The starting design is a 123-residue nanobody set against UDP-N-acetylmuramate--L-alanine ligase from Candidatus Oscillibacter excrementigallinarum, where a helix runs alongside several strands. All structures and binding effects here are computed predictions, not experimental findings.

Target sequence: MAKELPYKRVVLAFQPHTYSRTAKLFDRFVEELKLADAAIVAEIYAARETNTIGISSGDLCKKVPGSVYCSNLEQVTDRLRAIAQPGDLVLTVGAGDIYRAGEALLKE

Starting nanobody: QVQLVESGGGLVQAGGSLRLSCTASGRTSSIIMVAWFRQAPGKERDRVSAILILMGGTWYHDSVKGRFTISRDNAKNTVYLQMNSLKPEDTAVYYCAAKEKGRGISEEDFDYWGQGTQVTVSS

Computed backbone of the complex, before any changes:
């Protein structure tokens, strides 16, 4: 362990769940996203909600310099493949599809 | 400020299980991440696992993946590390640590540390 290469950076891929929860927790999500060296934020998973608030994951990205907005999970996968490097600590939070993107990177 | 107290360590046979707890007190609302570190005698302190308090995202070192599970109970201000299928090489003092903000998950990136709890796995 002491002789292993250190992690280069933290990569975080996040899909918020529901518009109302994202609005309520907005500032706290921003602070957690800022932990990452690279943050990829997928569009809010609506579940059964209608977006009467008018909020999007783009709003989160505006508050997190260097973050990347993705409109769907396929774009998240493509972005992770484009930026991931050996030794990156990859954190994925969201539905199973975003988790699979993180698993694919672990095999590289 | 934040104080962290670990508990749940002990002596267990290889293949056994232990559940560590890290209870936080003080101004805990500012904490964004809690991590477990461990240090075996004569070795540097290693990262074991981490959890994002709000988002719930988790990370595990490869040596414990599939055997250890980190979780949180925000109502109790407690983070747990469930350790299953323990091996002699898991023997160490385990520390919980918390951070308020900033990048990175190295030792120096964590603001608050517990006193540690001993885990000993006999063959």
């Amino acid at each position: 362990m002491a002789k292993e290469l250190p992690y280069k950076r933290v990569v975080l891929a996040f899909q918020p769940h529901t518009y109302s929860r994202t609005a309520k927790l907005f500032d706290r999500f921003v602070e957690e996203l800022k932990l990452a060296d690279a943050a990829i934020v997928a569009e809010i998973y609506a579940a059964r909600e209608t977006n009467t608030i008018g909020i999007s994951s783009g709003d989160l990205c505006k508050k997190v310099p260097g973050s990347v907005y993705c409109s769907n999970l396929e774009q998240v996968t493509d972005r992770l493949r484009a930026i991931a490097q050996p030794g990156d600590l990859v954190l994925t939070v969201g539905a199973g599809d975003i988790y699979r993107a993180g698993e694919a990177l672990l095999k590289e | 400020q934040v104080q962290l107290v670990e508990s749940g360590g002990g002596l267990v046979q290889a293949g056994g299980s232990l559940r560590l707890s890290c209870t936080a007190s003080g101004r805990t609302s500012s904490i964004i991440m809690v991590a477990w570190f461990r240090q075996a005698p004569g070795k540097e302190r290693d990262r074991v696992s981490a959890i994002l308090i709000l988002m719930g995202g988790t990370w595990y070192h490869d040596s414990v993946k599939g055997r250890f599970t980190i979780s949180r109970d925000n109502a109790k201000n407690t983070v747990y590390l469930q350790m299953n299928s323990l091996k002699p090489e898991d023997t160490a003092v385990y520390y919980c640590a918390a951070k308020e903000k900033g990048r990175g998950i190295s030792e120096e990136d964590f603001d608050y540390w517990g006193q540690g709890t001993q885990v000993t796995v006999s063959s």

Numbering is sequential along each chain and follows no antibody scheme. CDR2 sits at the centre of the interface. Its Met55 reaches into a hydrophobic pocket formed by target Leu12, Phe14, Phe29, Leu33 and Val93, with binder Leu52, Leu54 and Trp59 packed nearby, and the backbone at positions 54 and 55 hydrogen-bonds to target Glu32. CDR1 leans on the helix through Ile32 and Met33. In CDR3, Arg103 forms a salt bridge with target Asp37, and Ile105 rests on target Val10 and Leu89.

Every substitution is in the binder. Each mutant is made from and compared with the reference, the best design so far, which is initially the starting design.

## Mutant 1

Met55Phe/Arg103Tyr/Glu108Gly makes predicted affinity fall sharply. In the reference, Met55 occupies the pocket, Arg103 pairs with target Asp37, and Glu108 has no lasting contact. The mutant cannot be placed reliably, so the effects of the stiffer pocket residue and the missing charges cannot be separated.

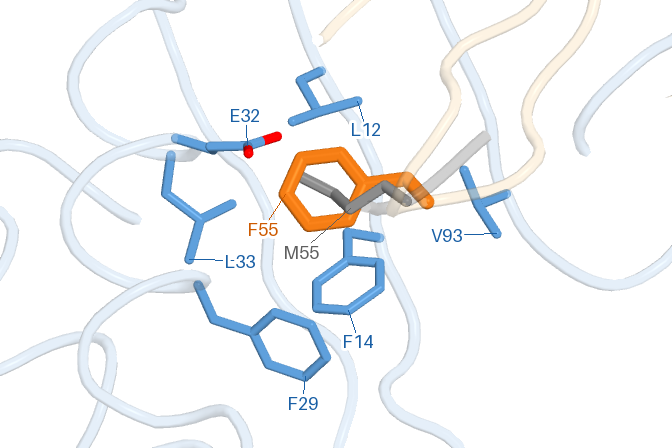
Met55Phe, with the old side chain gray, the new one orange, and target residues including Phe14, Phe29 and Leu33 blue. The close-ups each come from a single predicted structure, whose polar contacts are dashed; some don't hold up in repeat predictions, and the text doesn't count them.

## Mutant 2

Leu54Lys/Arg103Phe/Ile105Val comes out far behind in the prediction, with no dependable pose. Lysine brings a positive charge to where binder Leu54 lay against target Leu25, Arg28 and Phe29, plausibly an uncomfortable setting. The other substitutions remove the partner of target Asp37 and shorten the side chain covering target Val10.

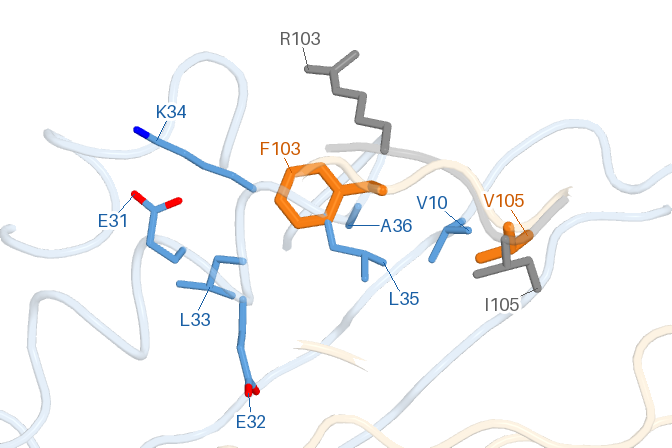
Arg103Phe/Ile105Val laid onto the reference pose, near target Val10 and Glu31 through Ala36.

## Mutant 3

Met55Phe/Lys99Asn/Arg103Tyr is predicted to weaken binding. The pose shifts, and binder Phe55 keeps the pocket contacts but loses the backbone hydrogen bond to target Glu32. Binder Tyr103 trades the salt bridge for packing on target Val10, Leu12, Leu35, Ala36 and Leu91, plus a hydrogen bond to the Glu32 backbone. Binder Asn99 has no steady contact, and CDR1 loses some packing. The added hydrophobic contact apparently does not repay these losses.

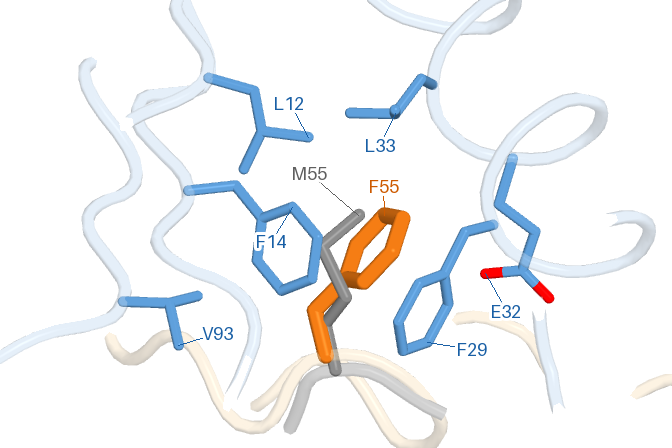
Met55Phe among target Leu12, Phe14, Phe29, Glu32, Leu33 and Val93.

## Mutant 4

With Leu52Asp/Leu54Tyr/Ile105Leu, predicted binding is greatly reduced, and no clear pose emerges. Binder Leu52 lies against target Leu12 and Glu32, so aspartate would put a carboxylate between a hydrocarbon and another acid. That is a likely cost, although the other two substitutions may contribute.

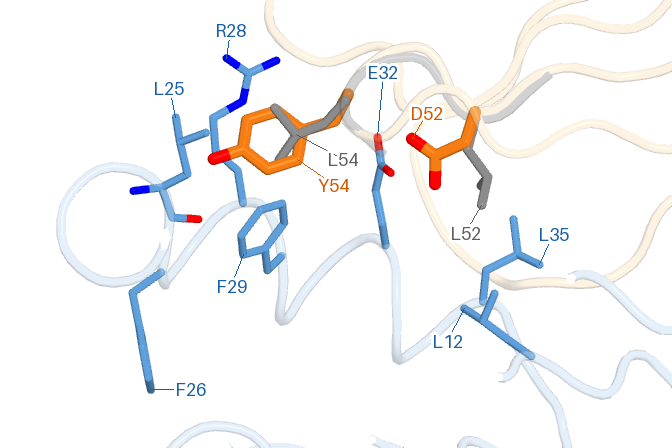
Leu52Asp/Leu54Tyr laid onto the reference pose, with target Leu12, Arg28, Phe29 and Glu32.

## Mutant 5

Ile32Leu/Leu52His/Arg103Tyr is much less likely to bind, by the model. Its placement is uncertain, but histidine makes the contact with target Leu12 more polar, and tyrosine cannot keep the salt bridge to target Asp37. Leucine also alters the branching where binder Ile32 met target Glu32 and Leu35.

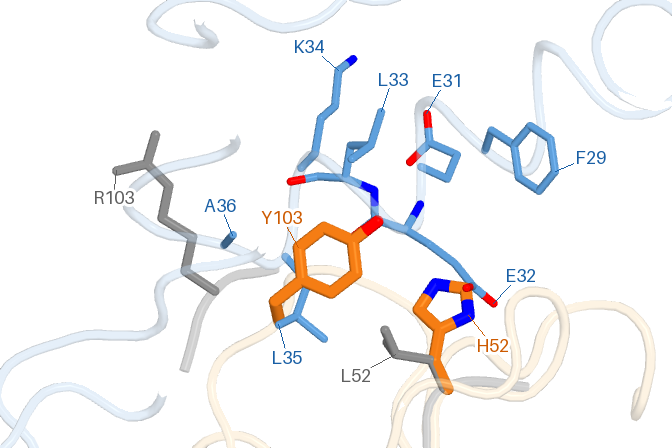
Leu52His/Arg103Tyr laid onto the reference pose, beside target Phe29, Glu32 and Leu35.

## Mutant 6

Leu52Phe/Gly104Leu sends predicted affinity steeply down. Both substitutions add bulk, one against target Leu12 and Glu32, the other where binder Gly104 grazes target Leu35. Crowding is a reasonable guess, though there is no trustworthy pose to check it against.

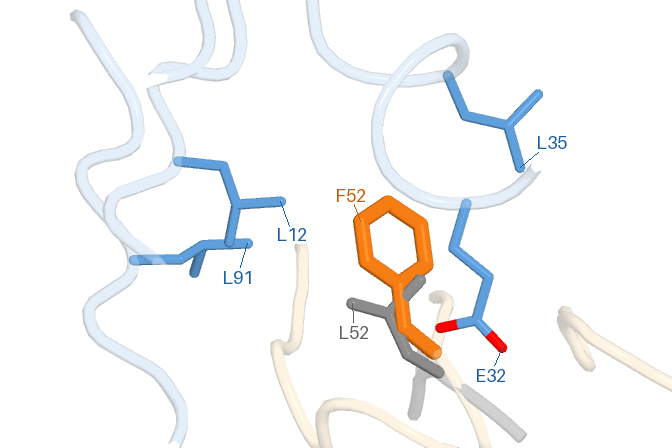
Leu52Phe with target Leu12, Glu32, Leu35 and Leu91.

## Mutant 7

Met33Leu/Ser106Arg is predicted to strengthen binding. Binder Ser106 had no steady contact, whereas Arg106 forms a salt bridge with target Glu4, packs against target Tyr7 and makes a backbone hydrogen bond to it. Binder Gly104 gains a main-chain hydrogen bond with target Leu35, which binder Ile105 now also touches.

The new binder Leu33 only brushes that leucine, and binder Met55 loses contact with target Leu12. Better anchoring of CDR3 probably explains the gain, but neither substitution is tested alone. Both are carried forward in the new reference.

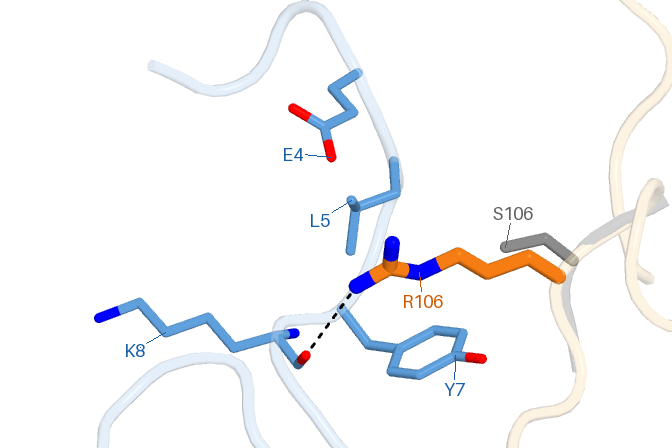
Ser106Arg beside target Glu4, Leu5, Tyr7 and Lys8.

## Mutant 8

Met55Phe/Arg103Lys comes out far behind the new reference in the prediction. Binder Phe55 keeps the methionine's contacts, including the backbone hydrogen bond, and adds target Leu12. Binder Lys103 packs against target Leu35, just as arginine does in this reference. The contacts do not explain so large a drop.

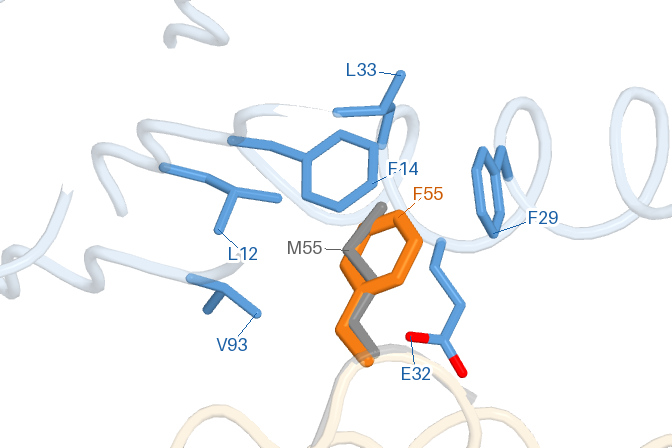
Met55Phe surrounded by target Leu12, Phe14, Phe29 and Val93.

## Mutant 9

For Ile53Val/Gly57Ser/Gly102Pro, predicted affinity falls a long way, and the pose is unresolved. The original residues only skim the target, at its Glu32, Val93, and Lys34 and Leu35 respectively. The cost may lie in loop shape, since glycine allows backbone angles that serine and especially proline resist.

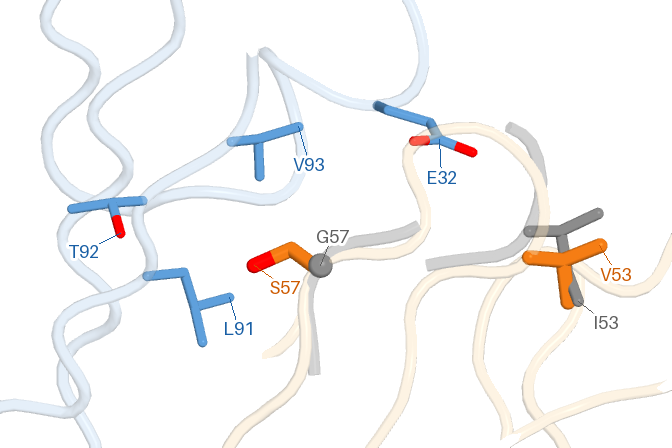
Ile53Val/Gly57Ser near target Glu32, Leu91, Thr92 and Val93.

## Mutant 10

Leu54Phe/Gly102Glu/Arg106Val reduces predicted binding. In a shifted pose, binder Phe54 stays on the helix, losing target Leu25 but gaining a backbone hydrogen bond to target Arg21. Binder Glu102 hardly engages, and Val106 gives up the arginine's hold on target Glu4 and Tyr7. The main-chain bond from binder Gly104 to target Leu35 also goes, suggesting that a looser CDR3 outweighs the gains.

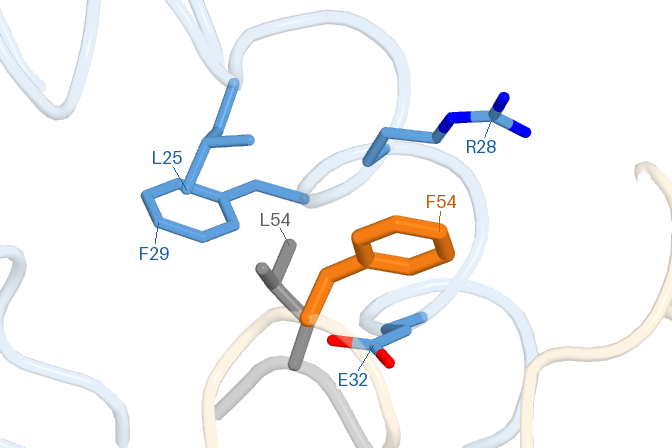
Leu54Phe against target Leu25, Arg28, Phe29 and Glu32.

## Mutant 11

Ile32Phe/Met55Phe is predicted to weaken binding severely, and it yields no reliable pose. The pocket accommodates a ring in mutants 3 and 8, so the added bulk at binder position 32, against target Glu32 and Leu35, may be what unsettles the complex.

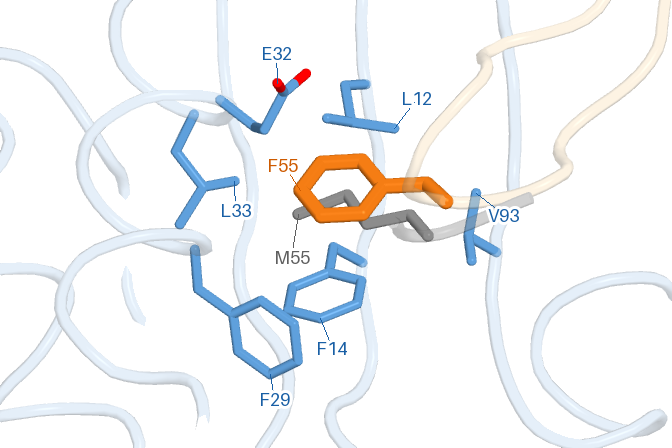
Met55Phe with target Phe14, Phe29, Glu32 and Leu33.

## Mutant 12

Trp59Gly/Lys101Asn/Gly102Trp is far less likely to bind, by the model. It strips away the indole covering target Leu89 and introduces one where binder Gly102 lightly met target Lys34 and Leu35. Binder Lys101 had only a glancing contact. With no convincing placement, lost packing and a distorted CDR3 both remain possible causes.

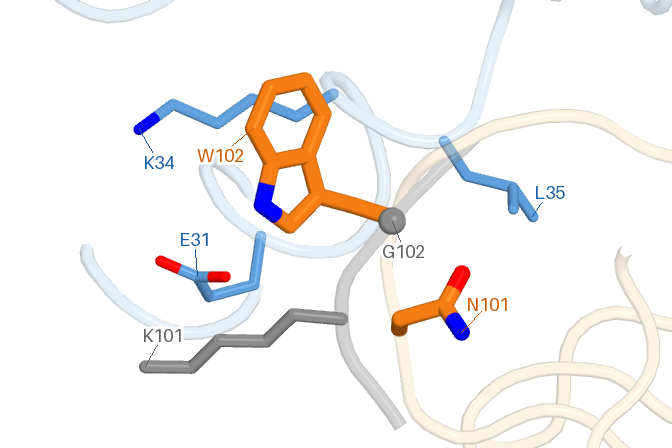
Lys101Asn/Gly102Trp near target Glu31, Lys34 and Leu35.

## Mutant 13

With Ile32Lys/Gly104Arg, predicted affinity falls heavily and the binder has no settled position. Lysine replaces compact hydrophobic packing on target Glu32 and Leu35, and the nearby acid evidently does not rescue the mutant. Arginine may also disturb the backbone through which binder Gly104 bonds to target Leu35.

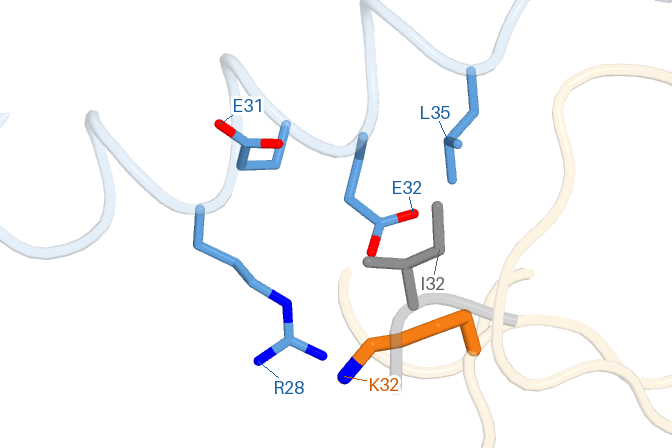
Ile32Lys beside target Arg28, Glu31, Glu32 and Leu35.

## Mutant 14

Leu54Ser/Met55Phe/Ile105Leu comes out ahead in the prediction. Binder Ser54 gives up much of the leucine's packing but hydrogen-bonds to target Arg28 and Glu32, while its backbone bonds to target Arg21 and Glu32. A small hydroxyl seems well suited to this charged rim. Binder Phe55 sits against target Phe14, Phe29 and Leu33, losing Val93 but keeping its backbone bond.

Binder Thr58 gains a main-chain hydrogen bond with target Thr92, and binder Ile32 and Leu52 add packing. CDR3 loosens somewhat: Leu105 retains only target Val10 and Leu89, while binder Gly104 loses its hydrogen bond and Arg106 its salt bridge.

Since the earlier Phe55 mutants all fall behind, serine is a tempting explanation, but no mutant isolates it. All three substitutions pass into the new reference.

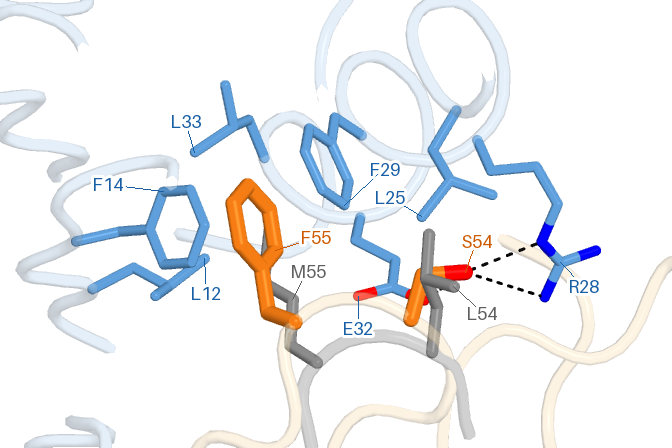
Leu54Ser/Met55Phe with target Phe14, Arg28, Phe29, Glu32 and Leu33.

## Mutant 15

Gly57Ile/Thr58Ser/Lys99Tyr leaves predicted binding much reduced, without a credible pose. Binder Gly57 lies close to target Leu91, Thr92 and Val93, so a branched side chain could push the loop off that strand and break the neighbouring main-chain bond. Tyrosine also replaces the binder lysine resting on target Leu35.

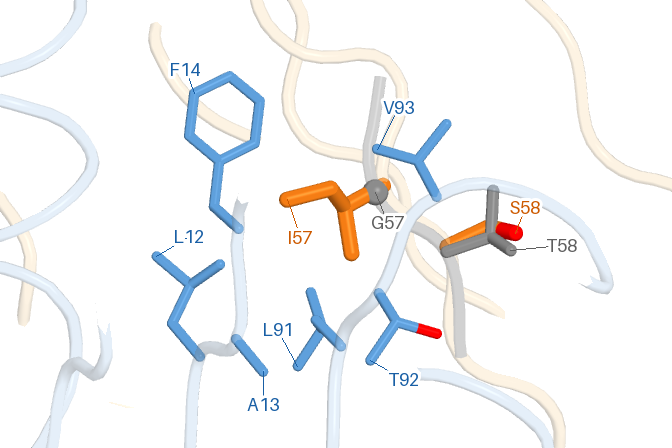
Gly57Ile/Thr58Ser laid onto the reference pose, along target Leu91, Thr92 and Val93.

## Mutant 16

Gly56Thr/Arg106Tyr falls far behind in the prediction and cannot be positioned with confidence. Threonine adds a branched side chain where binder Gly56 skirts target Thr92 and Val93, which may strain the CDR2 turn. Tyrosine replaces the arginine lying on target Tyr7, so either loop could be responsible.

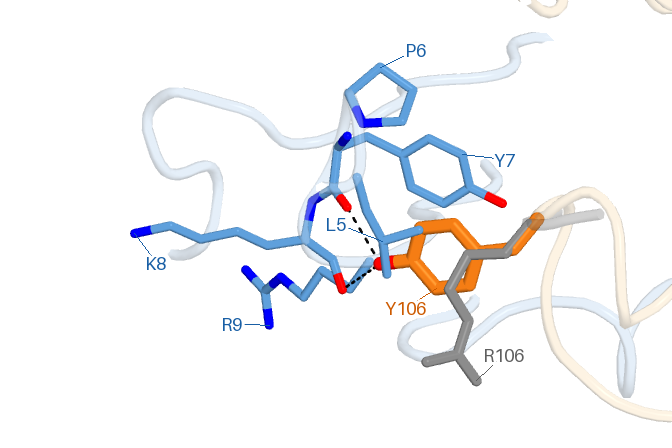
Arg106Tyr beside target Leu5 through Arg9.

## Mutant 17

Ser30Ala/Ile31Ser/Trp59Phe lowers predicted affinity. Both CDR1 positions keep their contacts with target Arg28, but binder Phe59 covers only target Leu91, where tryptophan also reached Leu89. Binder Leu52 loses target Leu12 and Leu91, and binder Ile32 loses target Leu35. CDR3 regains backbone hydrogen bonds, apparently too little to offset the thinner packing, and the reference stands.

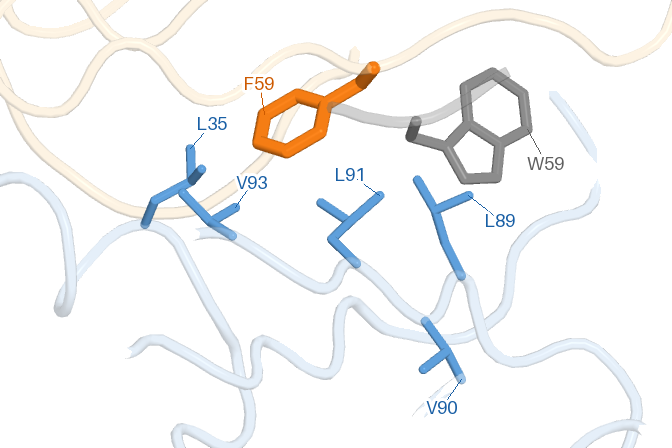
Trp59Phe with target Leu35, Leu89, Val90, Leu91 and Val93.

## What the predictions favor

The best design is mutant 14, which carries Met33Leu/Leu54Ser/Met55Phe/Ile105Leu/Ser106Arg. It comes out far ahead of the start in the prediction, and its interface is modelled with moderate confidence.

Final nanobody: QVQLVESGGGLVQAGGSLRLSCTASGRTSSIILVAWFRQAPGKERDRVSAILISFGGTWYHDSVKGRFTISRDNAKNTVYLQMNSLKPEDTAVYYCAAKEKGRGLREEDFDYWGQGTQVTVSS

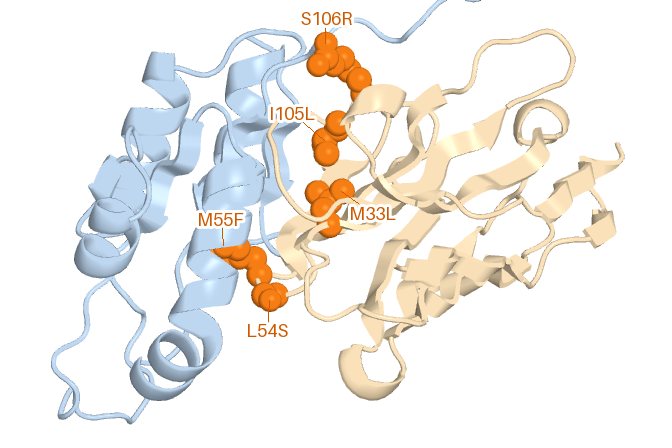
The final complex, with the target pale blue, the binder pale orange and the side chains that differ from the start as orange spheres.

The predictions favor a CDR2 that combines hydrophobic packing with precise hydrogen bonds. Binder position 55 needs a hydrophobic side chain between target Phe14, Phe29 and Leu33, although phenylalanine comes out ahead only together with binder Ser54 and Leu105. In that combination, a small polar residue at 54 suits target Arg28 and Glu32. Binder Leu52 and Trp59 cover the leucines of the target's strands, while the Thr58 backbone pairs with target Thr92.

Around this core, the favored binder has aliphatic residues at 32 and 105, facing the target's helix and strands respectively. It has arginine at 103, opposite target Asp37, and at 106, against target Tyr7.

The predictions argue against charge or rings at binder positions 32 and 52, a smaller residue at 59, and replacing Arg103 or the loop glycines at 56, 57, 102 and 104. Each of these was tried only alongside other substitutions, so they are patterns to avoid whose individual costs remain uncertain.